# Side-chain changes in an antibody Fv directed at proteinase inhibitor I78

The target is proteinase inhibitor I78 from Amnibacterium.

Target sequence (residues cited without a prefix): MTSDPRTWAAEHSAALVGLPSAAAEQEVEDAGLRPRIAGPDVVLTLEYRPDRITLVTDRAGLVTEVVPG

Starting Fv (heavy chain H: and light chain L:, each numbered sequentially): VH: EVQLVQSGAEVKKPGASVKVSCEASGYDSTNLLVNWVRQATGQGPEWMGWMVLVTGKTGYAQKFQGRVTLTGDTSISTAYMELSSLRSEDTAVYYCARLIPLDEDYNYYVADLWGRGTLVTVSS VL: DIVMTQSPSILSASVGDRVTITCRASQTIENYLAWYQQKPAEAPKLLIYKASNLYSGVPSRFSGSGSGTEFTLTISSLQPDDFGIYYCQQNYKMKYNFGQGTKVEIK

The predicted pose of the binder on its target:
């Protein structure tokens, strides 16, 4: 059973922030959710996808924010 | 110039632990993501784990889970690898390497800079 | 863990030869594959990343191809400096397993 992305993001943000994006991506996939990587210059759309987790990263590729959708 | 400077060779007895240091210098030391790899004579390299210096986050290879501990000290830009319960088959050169994202999505990490290696010899 | 298998284990060749080394992954790693060259008593040096991209400063006679589970490294015209051991390495999902190596030696 996959987790609801809003609940999942709230519960896992602290563990994912500071990880390299590829490692965080694996954690999202292991939860049955779809990861999206958003680098520092990416303008995110308002589109919400109910099984997606957006991983916002800095220029070193480290996750700074975990956003449901 | 960015360099990874590793601590000197070590001779250990079975059952002991070893701690190898890897000091980063130069412009990139604040973003250090360190991969640890060992290589026994005549064998291929063997991945041990990685550590993000600034955050302390780690990922370990399954073979070394429980025996290797990766740590760091951001004030001196230094990463450490500690391997416990040493056995003769742990005799190897231990390398640290910097991982950098080389793709436009910041999602492909590869070692572009390696230390010179630290020989650890385990013998009775 | 994903197992990386290289072939051949030893390759004897002459200067000027075209050399091809194969690497197989036990499951798909997409294009998350790097190739390294190692000389005696030295650390590995990066040649190819993301299966086919030539790393900065690496001579253009080196090339990589493949995706999924099967990959090749090609040296179009072997030079004296190219003798050594070559390793493939997967880096899919921040796992860094190496192949066992291919020694390229003088025929």
């Amino acid at each position: 059973m996959t987790s609801d992305p809003r609940t999942w993001a709230a519960e896992h943000s602290a563990a994912l922030v500071g990880l390299p994006s590829a490692a965080a991506e694996q954690e999202v996939e292991d939860a049955g959710l779809r990861p999206r990587i958003a680098g520092p210059d990416v303008v995110l759309t308002l589109e919400y996808r109910p099984d997606r987790i957006t991983l916002v990263t800095d220029r070193a590729g480290l996750v700074t924010e975990v956003v449901p959708g | 110039e960015v360099q990874l400077v590793q601590s000197g060779a070590e001779v250990k007895k079975p059952g002991a632990s070893v701690k190898v240091s890897c000091e980063a210098s130069g412009y990139d030391s604040t973003n250090l993501l360190v991969n640890w790899v060992r290589q026994a004579t005549g064998q291929g390299p063997e991945w041990m784990g990685w550590m993000v210096l600034v955050t302390g986050k780690t990922g370990y290879a399954q073979k070394f889970q429980g025996r290797v501990t990766l740590t760091g000290d951001t004030s001196i830009s230094t990463a450490y690898m500690e391997l416990s319960s040493l056995r003769s088959e742990d005799t190897a050169v231990y390398y640290c390497a910097r991982l950098i994202p080389l793709d436009e999505d910041y999602n492909y990490y590869v070692a572009d800079l390696w230390g010179r290696g630290t020989l650890v010899t385990v013998s009775s | 863990d994903i197992v990386m298998t290289q072939s051949p284990s030893i390759l004897s060749a002459s200067v000027g030869d075209r050399v091809t080394i194969t690497c197989r992954a036990s499951q798909t790693i997409e294009n998350y594959l790097a190739w390294y060259q190692q000389k005696p008593a030295e650390a590995p040096k990066l040649l190819i990343y993301k299966a086919s991209n030539l790393y900065s400063g690496v001579p253009s006679r080196f090339s990589g191809s493949g995706s999924g589970t099967e990959f090749t490294l090609t040296i179009s015209s072997l030079q004296p400096d190219d003798f050594g051991i070559y390793y493939c390495q997967q880096n899919y999902k921040m796992k860094y397993n190496f192949g066992q190596g291919t020694k390229v030696e003088i025929k």

All structures and outcomes described here come from computational prediction and assessment of the binding interface, not from measurement.

1. The change H:V54S, in CDR-H2, is predicted to strengthen binding and becomes the running best. Valine and serine both only graze L62, so the local contacts do not explain the gain. Elsewhere, H:K57 settles against G18, and H:Y106 gains contact with A60 and a hydrogen bond to the R59 backbone, while H:N107 loses its hold on S21 and A22.

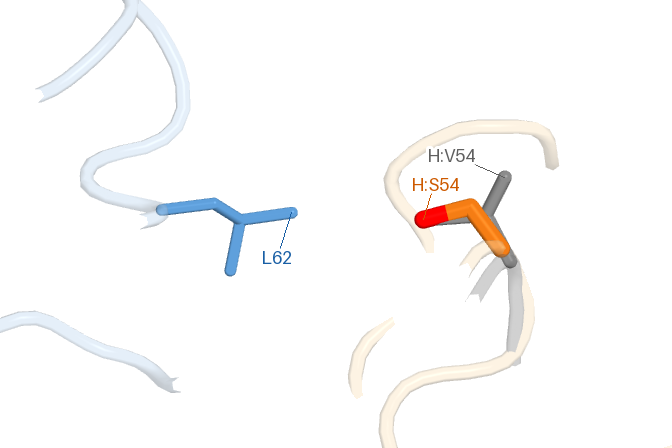
H:V54S beside L62, with the old side chain in gray, the new one in orange and the target in blue. These views use one predicted model apiece and draw its polar contacts as dashes; the text counts only contacts that most of the models share.

2. In CDR-H3, H:N107Q leaves predicted affinity about the same, and the change is dropped. The asparagine of the running best lies at the margin of S21, A22, E25 and I37. Glutamine, longer by a methylene group, forms a hydrogen bond to S21, but that bond appears to add little.

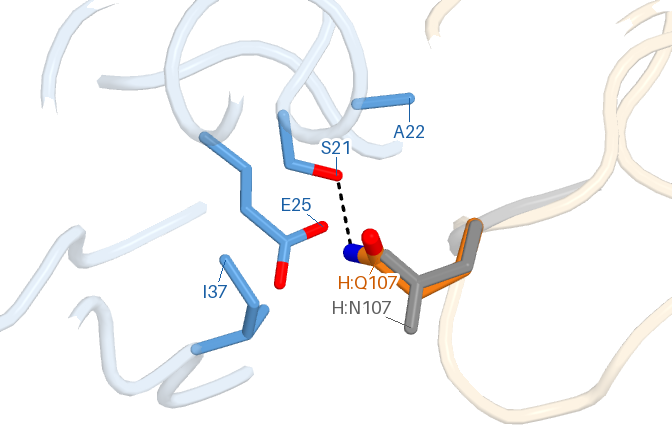
H:N107Q with S21, A22, E25 and I37.

3. Made together, H:V52G and H:N107G underperform by a large margin in silico. No reliable bound arrangement emerges, so new contacts cannot be assigned. Glycine removes the CDR-H2 valine side chain that rests on P20 and L62, and may loosen both loops. Lost nonpolar packing is a plausible cause, although neither change is tested alone.

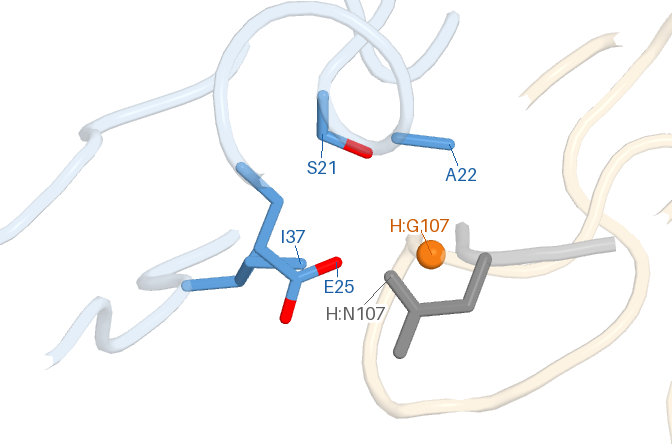
H:N107G with S21, A22, E25 and I37.

4. Pairing H:Y106Q in CDR-H3 with L:K93H in CDR-L3 has little effect on expected affinity, and neither is kept. Glutamine retains the main-chain hydrogen bond to S21 but gives up the tyrosine's contacts with R59, A60 and G61. Histidine still lies against Q26 and replaces the salt bridge to E29 with a hydrogen bond. H:N107 regains its bonds to S21 and A22, which may offset these losses.

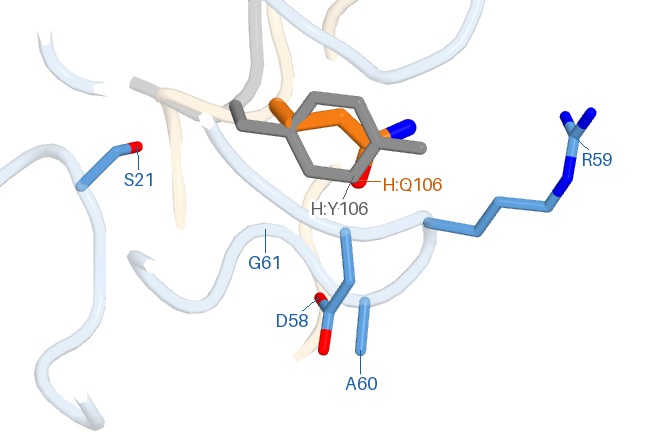
H:Y106Q with S21 and the segment from D58 to G61.

5. The CDR-H2 change H:K57H is expected to reduce affinity. Histidine preserves the packing against G18 and L19 but lacks lysine's hydrogen bond to the A14 backbone, and nearby H:T55 loses its bond to G18. A long, flexible side chain ending in a positive charge probably suits the backbone carbonyls here better than a compact ring does.

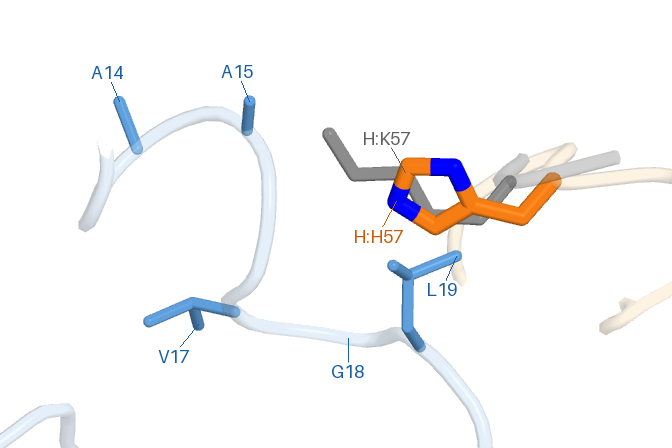
H:K57H with A14, A15, V17, G18 and L19.

6. Combining H:L33Y in CDR-H1 with H:W50F in CDR-H2 is predicted to weaken binding. Tyrosine contacts L62 where leucine contacts P20, while phenylalanine keeps tryptophan's partners, P20 and A23, and adds L19. Meanwhile H:Y109 leaves P20, H:N31 leaves A60, and H:Y106 loses its main-chain bond to S21. The pair seems to disturb the fit around P20, though the share of each change is unknown.

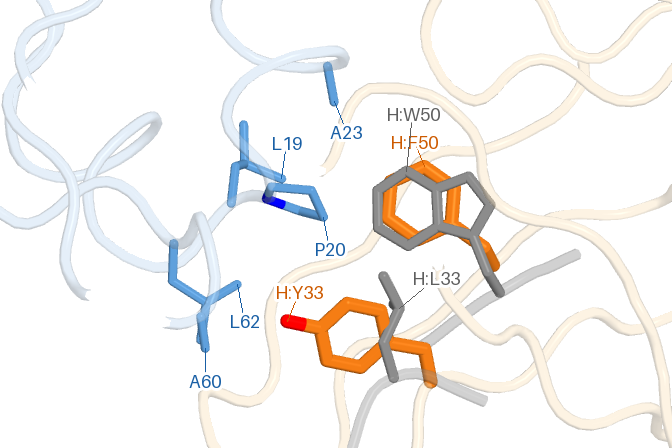
H:L33Y and H:W50F with L19, P20, A23, A60 and L62.

7. With H:D105Q, in CDR-H3, the design performs much like the running best in silico and does not replace it. Aspartate only skirts S21 and I37, and glutamine only skirts I37. The negative charge at this peripheral position appears to matter little.

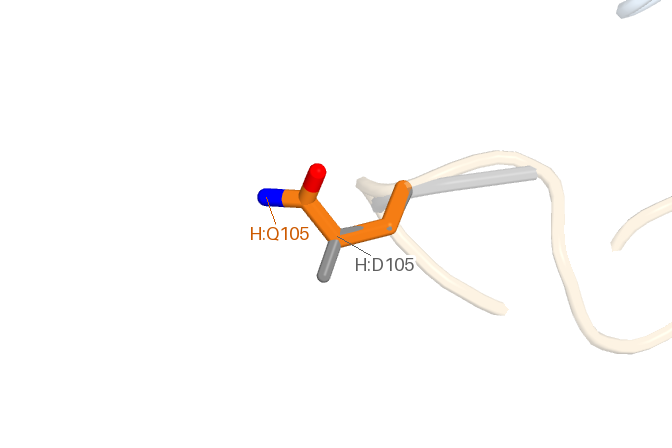
Close-up of H:D105Q, with no target residue near enough to be drawn.

8. H:K57S underperforms the running best in silico. Serine makes no bond to the A14 backbone and scarcely reaches G18 and L19, so both the polar and the packing roles of lysine lapse. The side chain is probably too short, and a regained bond from H:N107 to S21 does not make up the difference.

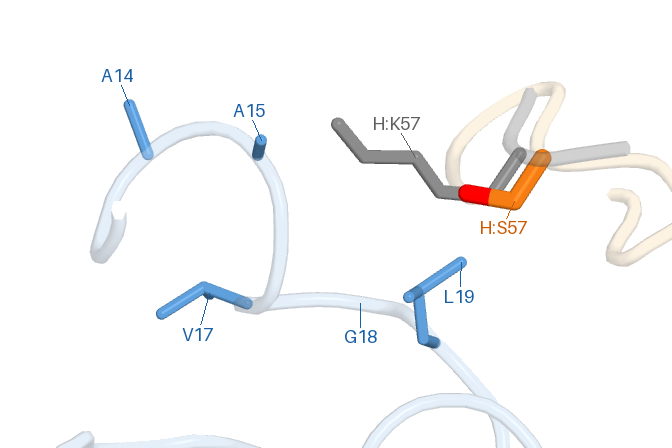
H:K57S with A14, A15, V17, G18 and L19.

9. Lower affinity is expected from L:M94W, in CDR-L3. Tryptophan covers the same residues as methionine, namely P20, A22 and A23, so its own contacts do not account for the decline. In the heavy chain, however, both H:T55 and H:K57 lose contact with G18. The bulky, rigid ring may shift the target in a way that flexible methionine does not.

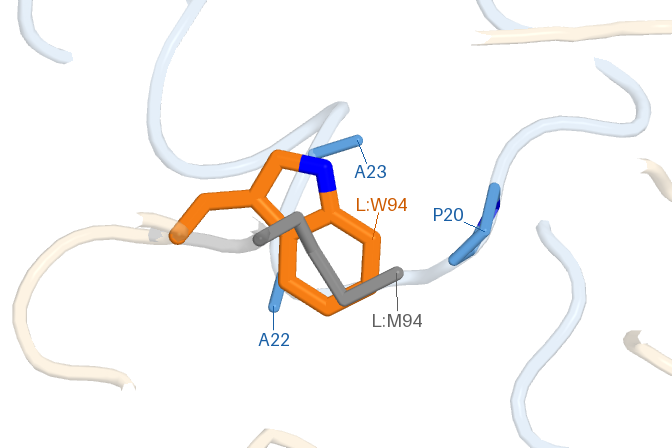
L:M94W with P20, A22 and A23.

10. The CDR-H2 change H:T55S makes no clear difference to predicted binding and is not carried forward. Serine, like threonine, lies against G18 and hydrogen-bonds to its backbone. The two share a hydroxyl group, and the extra methyl of threonine seems dispensable.

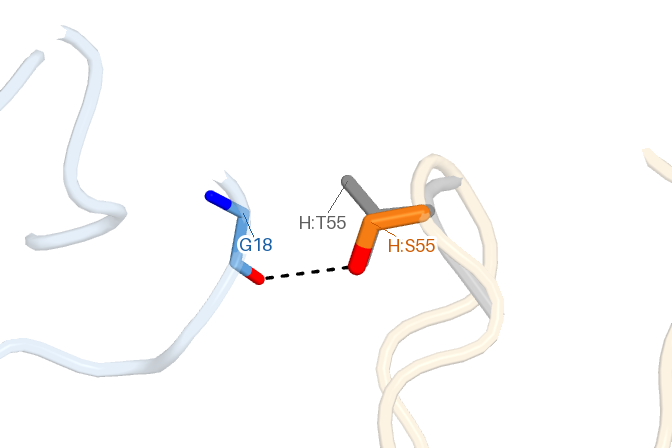
H:T55S beside G18.

11. H:K57T is predicted to weaken binding greatly. The variant cannot be placed on the target with confidence, leaving its contacts unknown. A short, branched side chain is unlikely to stretch past G18 and L19 to the A14 backbone as lysine does, but why threonine fares worse than serine remains unexplained.

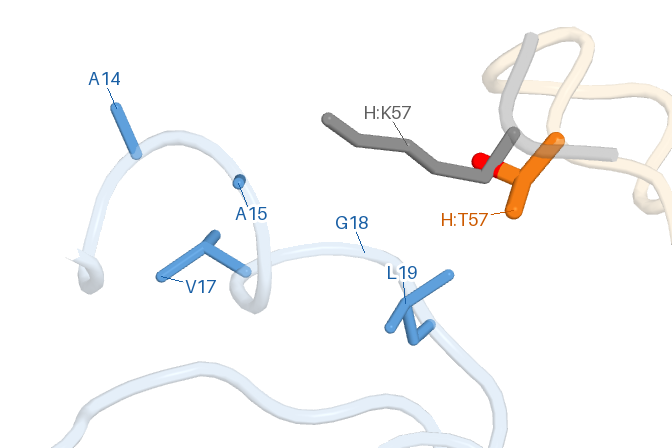
H:K57T with A14, A15, V17, G18 and L19.

12. At the same position, H:K57Y is expected to reduce affinity. Tyrosine lies along G18 and L19 and bonds to the backbone of A15 instead of A14, while H:T55 loses its contacts with G18. Length and a hydrogen-bond donor are apparently not enough. Together with steps 5, 8 and 11, this suggests that the site prefers lysine's combination of reach, flexibility and charge.

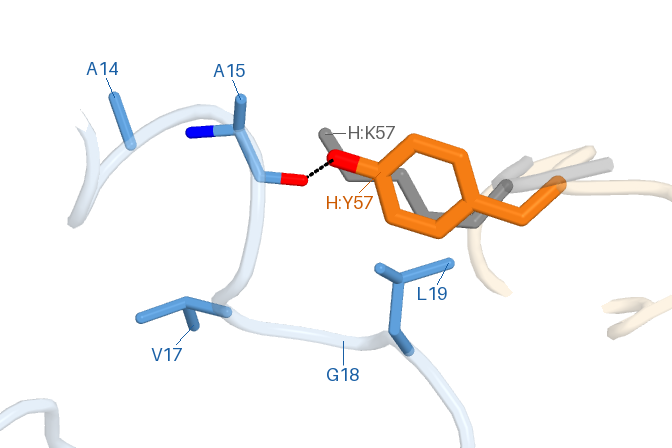
H:K57Y with A14, A15, V17, G18 and L19.

13. The pair H:V52T and H:Y106E underperforms severely in silico, yielding no trustworthy model of the complex. Threonine puts a hydroxyl where valine meets the nonpolar P20 and L62, and glutamate puts a charge where tyrosine lies along R59, A60 and G61. Burying either group could be costly, and this step cannot separate the two.

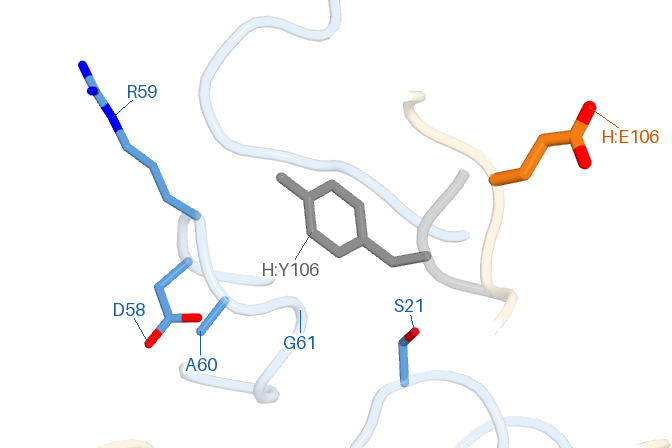
H:Y106E, overlaid on the pose of the running best, with S21 and D58 to G61.

14. For H:T55I with H:Y106D, a large drop in affinity is expected, and the binding mode is uncertain. Isoleucine has no polar group with which to bond to the G18 backbone, and aspartate lacks tyrosine's broad ring. Both designs with an acid at H:106 fare far worse than the one with glutamine, but each carries a second change, so the charge is only a suspect.

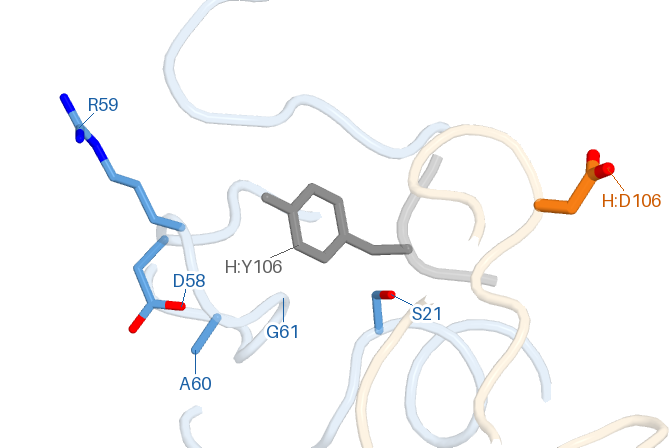
H:Y106D, overlaid on the pose of the running best, with S21 and D58 to G61.

15. H:L33M is essentially neutral in silico, so the running best still carries only H:V54S. Methionine rests on P20 just as leucine does, and the other contacts are unaltered. A nonpolar side chain of similar volume appears to serve equally well.

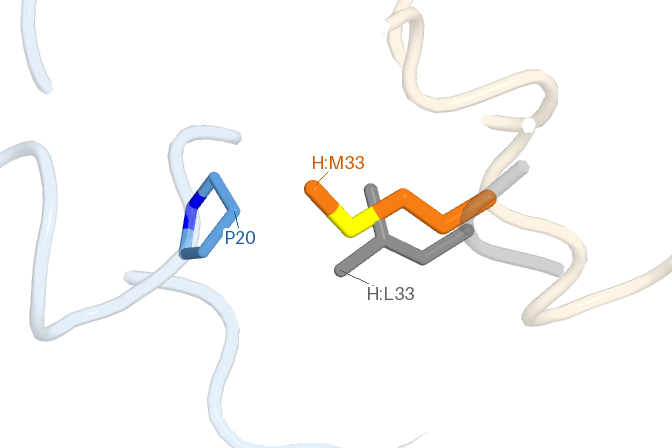
H:L33M beside P20.

16. Predicted affinity is about level after H:T55N, which is not retained. Asparagine keeps the hydrogen bond to the G18 backbone, although neither it nor H:K57 now packs against that glycine. As in step 10, a small polar side chain able to make this bond seems sufficient.

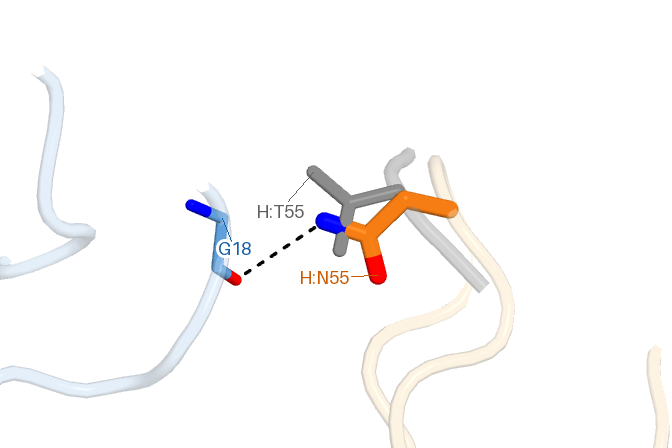
H:T55N beside G18.

17. Together, H:L33I and the CDR-H3 change H:Y109F are predicted to strengthen binding greatly, and both enter the running best. Isoleucine keeps the contact with P20 and adds L62. Phenylalanine gives up tyrosine's hydrogen bonds to the A60 and G61 backbone, stays on P20 and A22, and packs against G61. Nearby, H:P101 meets A60, and H:Y106 moves from A60 and G61 toward P40. A closer nonpolar fit, with no hydroxyl to bury, may outweigh the lost bonds, but neither change can be credited alone.

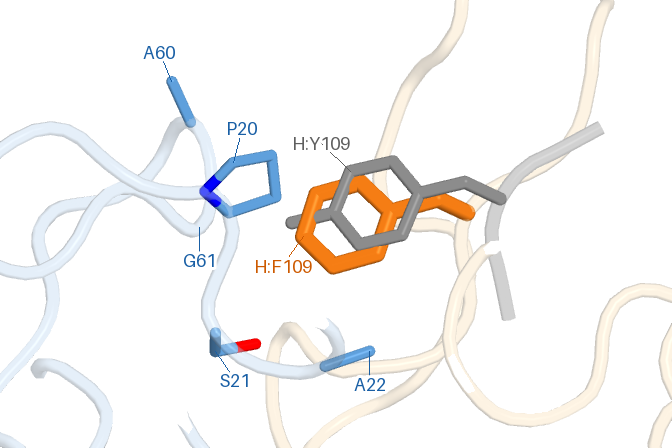
H:Y109F with P20, S21, A22, A60 and G61.

18. H:P101V, in CDR-H3, is expected to enhance affinity and is kept. Valine sits against A60 as proline does, while H:Y106 gains contact with G39 and H:I33 loses contact with P20. These small shifts do not clearly explain the gain. Removing the proline ring may let the loop settle more favorably while keeping a small nonpolar group at A60.

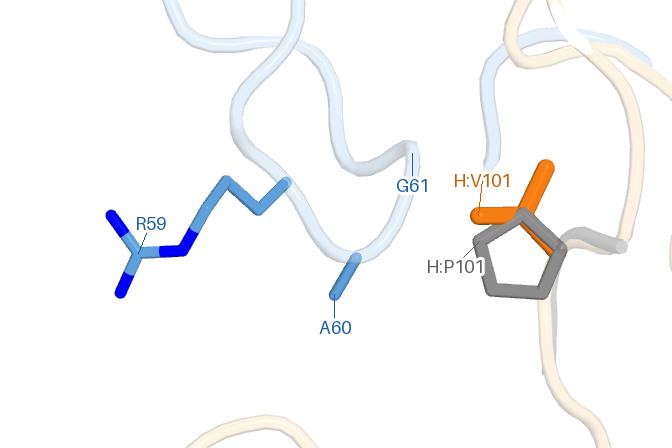
H:P101V with R59, A60 and G61.

The best design overall carries H:L33I, H:V54S, H:P101V and H:Y109F. It far outperforms the starting Fv in silico, and its interface is predicted with confidence.

Final sequence: VH: EVQLVQSGAEVKKPGASVKVSCEASGYDSTNLIVNWVRQATGQGPEWMGWMVLSTGKTGYAQKFQGRVTLTGDTSISTAYMELSSLRSEDTAVYYCARLIVLDEDYNYFVADLWGRGTLVTVSS VL: DIVMTQSPSILSASVGDRVTITCRASQTIENYLAWYQQKPAEAPKLLIYKASNLYSGVPSRFSGSGSGTEFTLTISSLQPDDFGIYYCQQNYKMKYNFGQGTKVEIK

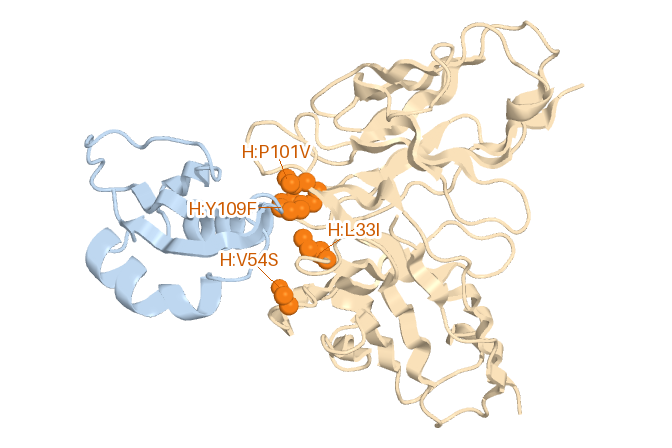
The whole final complex, with the target in pale blue, the binder in pale orange and the side chains that differ from the start as orange spheres.

The predictions favor a binder that covers P20, A22, A23 and the stretch from A60 to L62 with closely fitting nonpolar side chains. H:W50, H:V52, H:F109 and L:M94 surround P20, H:I33 meets L62, and H:V101 meets A60. Isoleucine at H:33 and phenylalanine at H:109 are supported as a pair, whereas valine at H:101 and serine at the peripheral H:54 each help as single changes.

Around this core, the models favor lysine at H:57, which in the final design bonds to the backbone of A14, A15 and V17, and a small polar residue at H:55 for the G18 backbone. H:Y106 lies against G39, P40 and R59, H:N107 bonds to S21, A22 and E25, and L:K93 pairs with E29. This rim is more tolerant, accepting glutamine at H:105 or H:107, or H:Y106Q together with L:K93H, though without predicted gain.

The predictions argue against replacing H:K57, placing tryptophan at L:94, or combining H:L33Y with H:W50F. On the less direct evidence of paired changes, they also discourage glycine or threonine at H:52, glycine at H:107, isoleucine at H:55 and an acidic residue at H:106.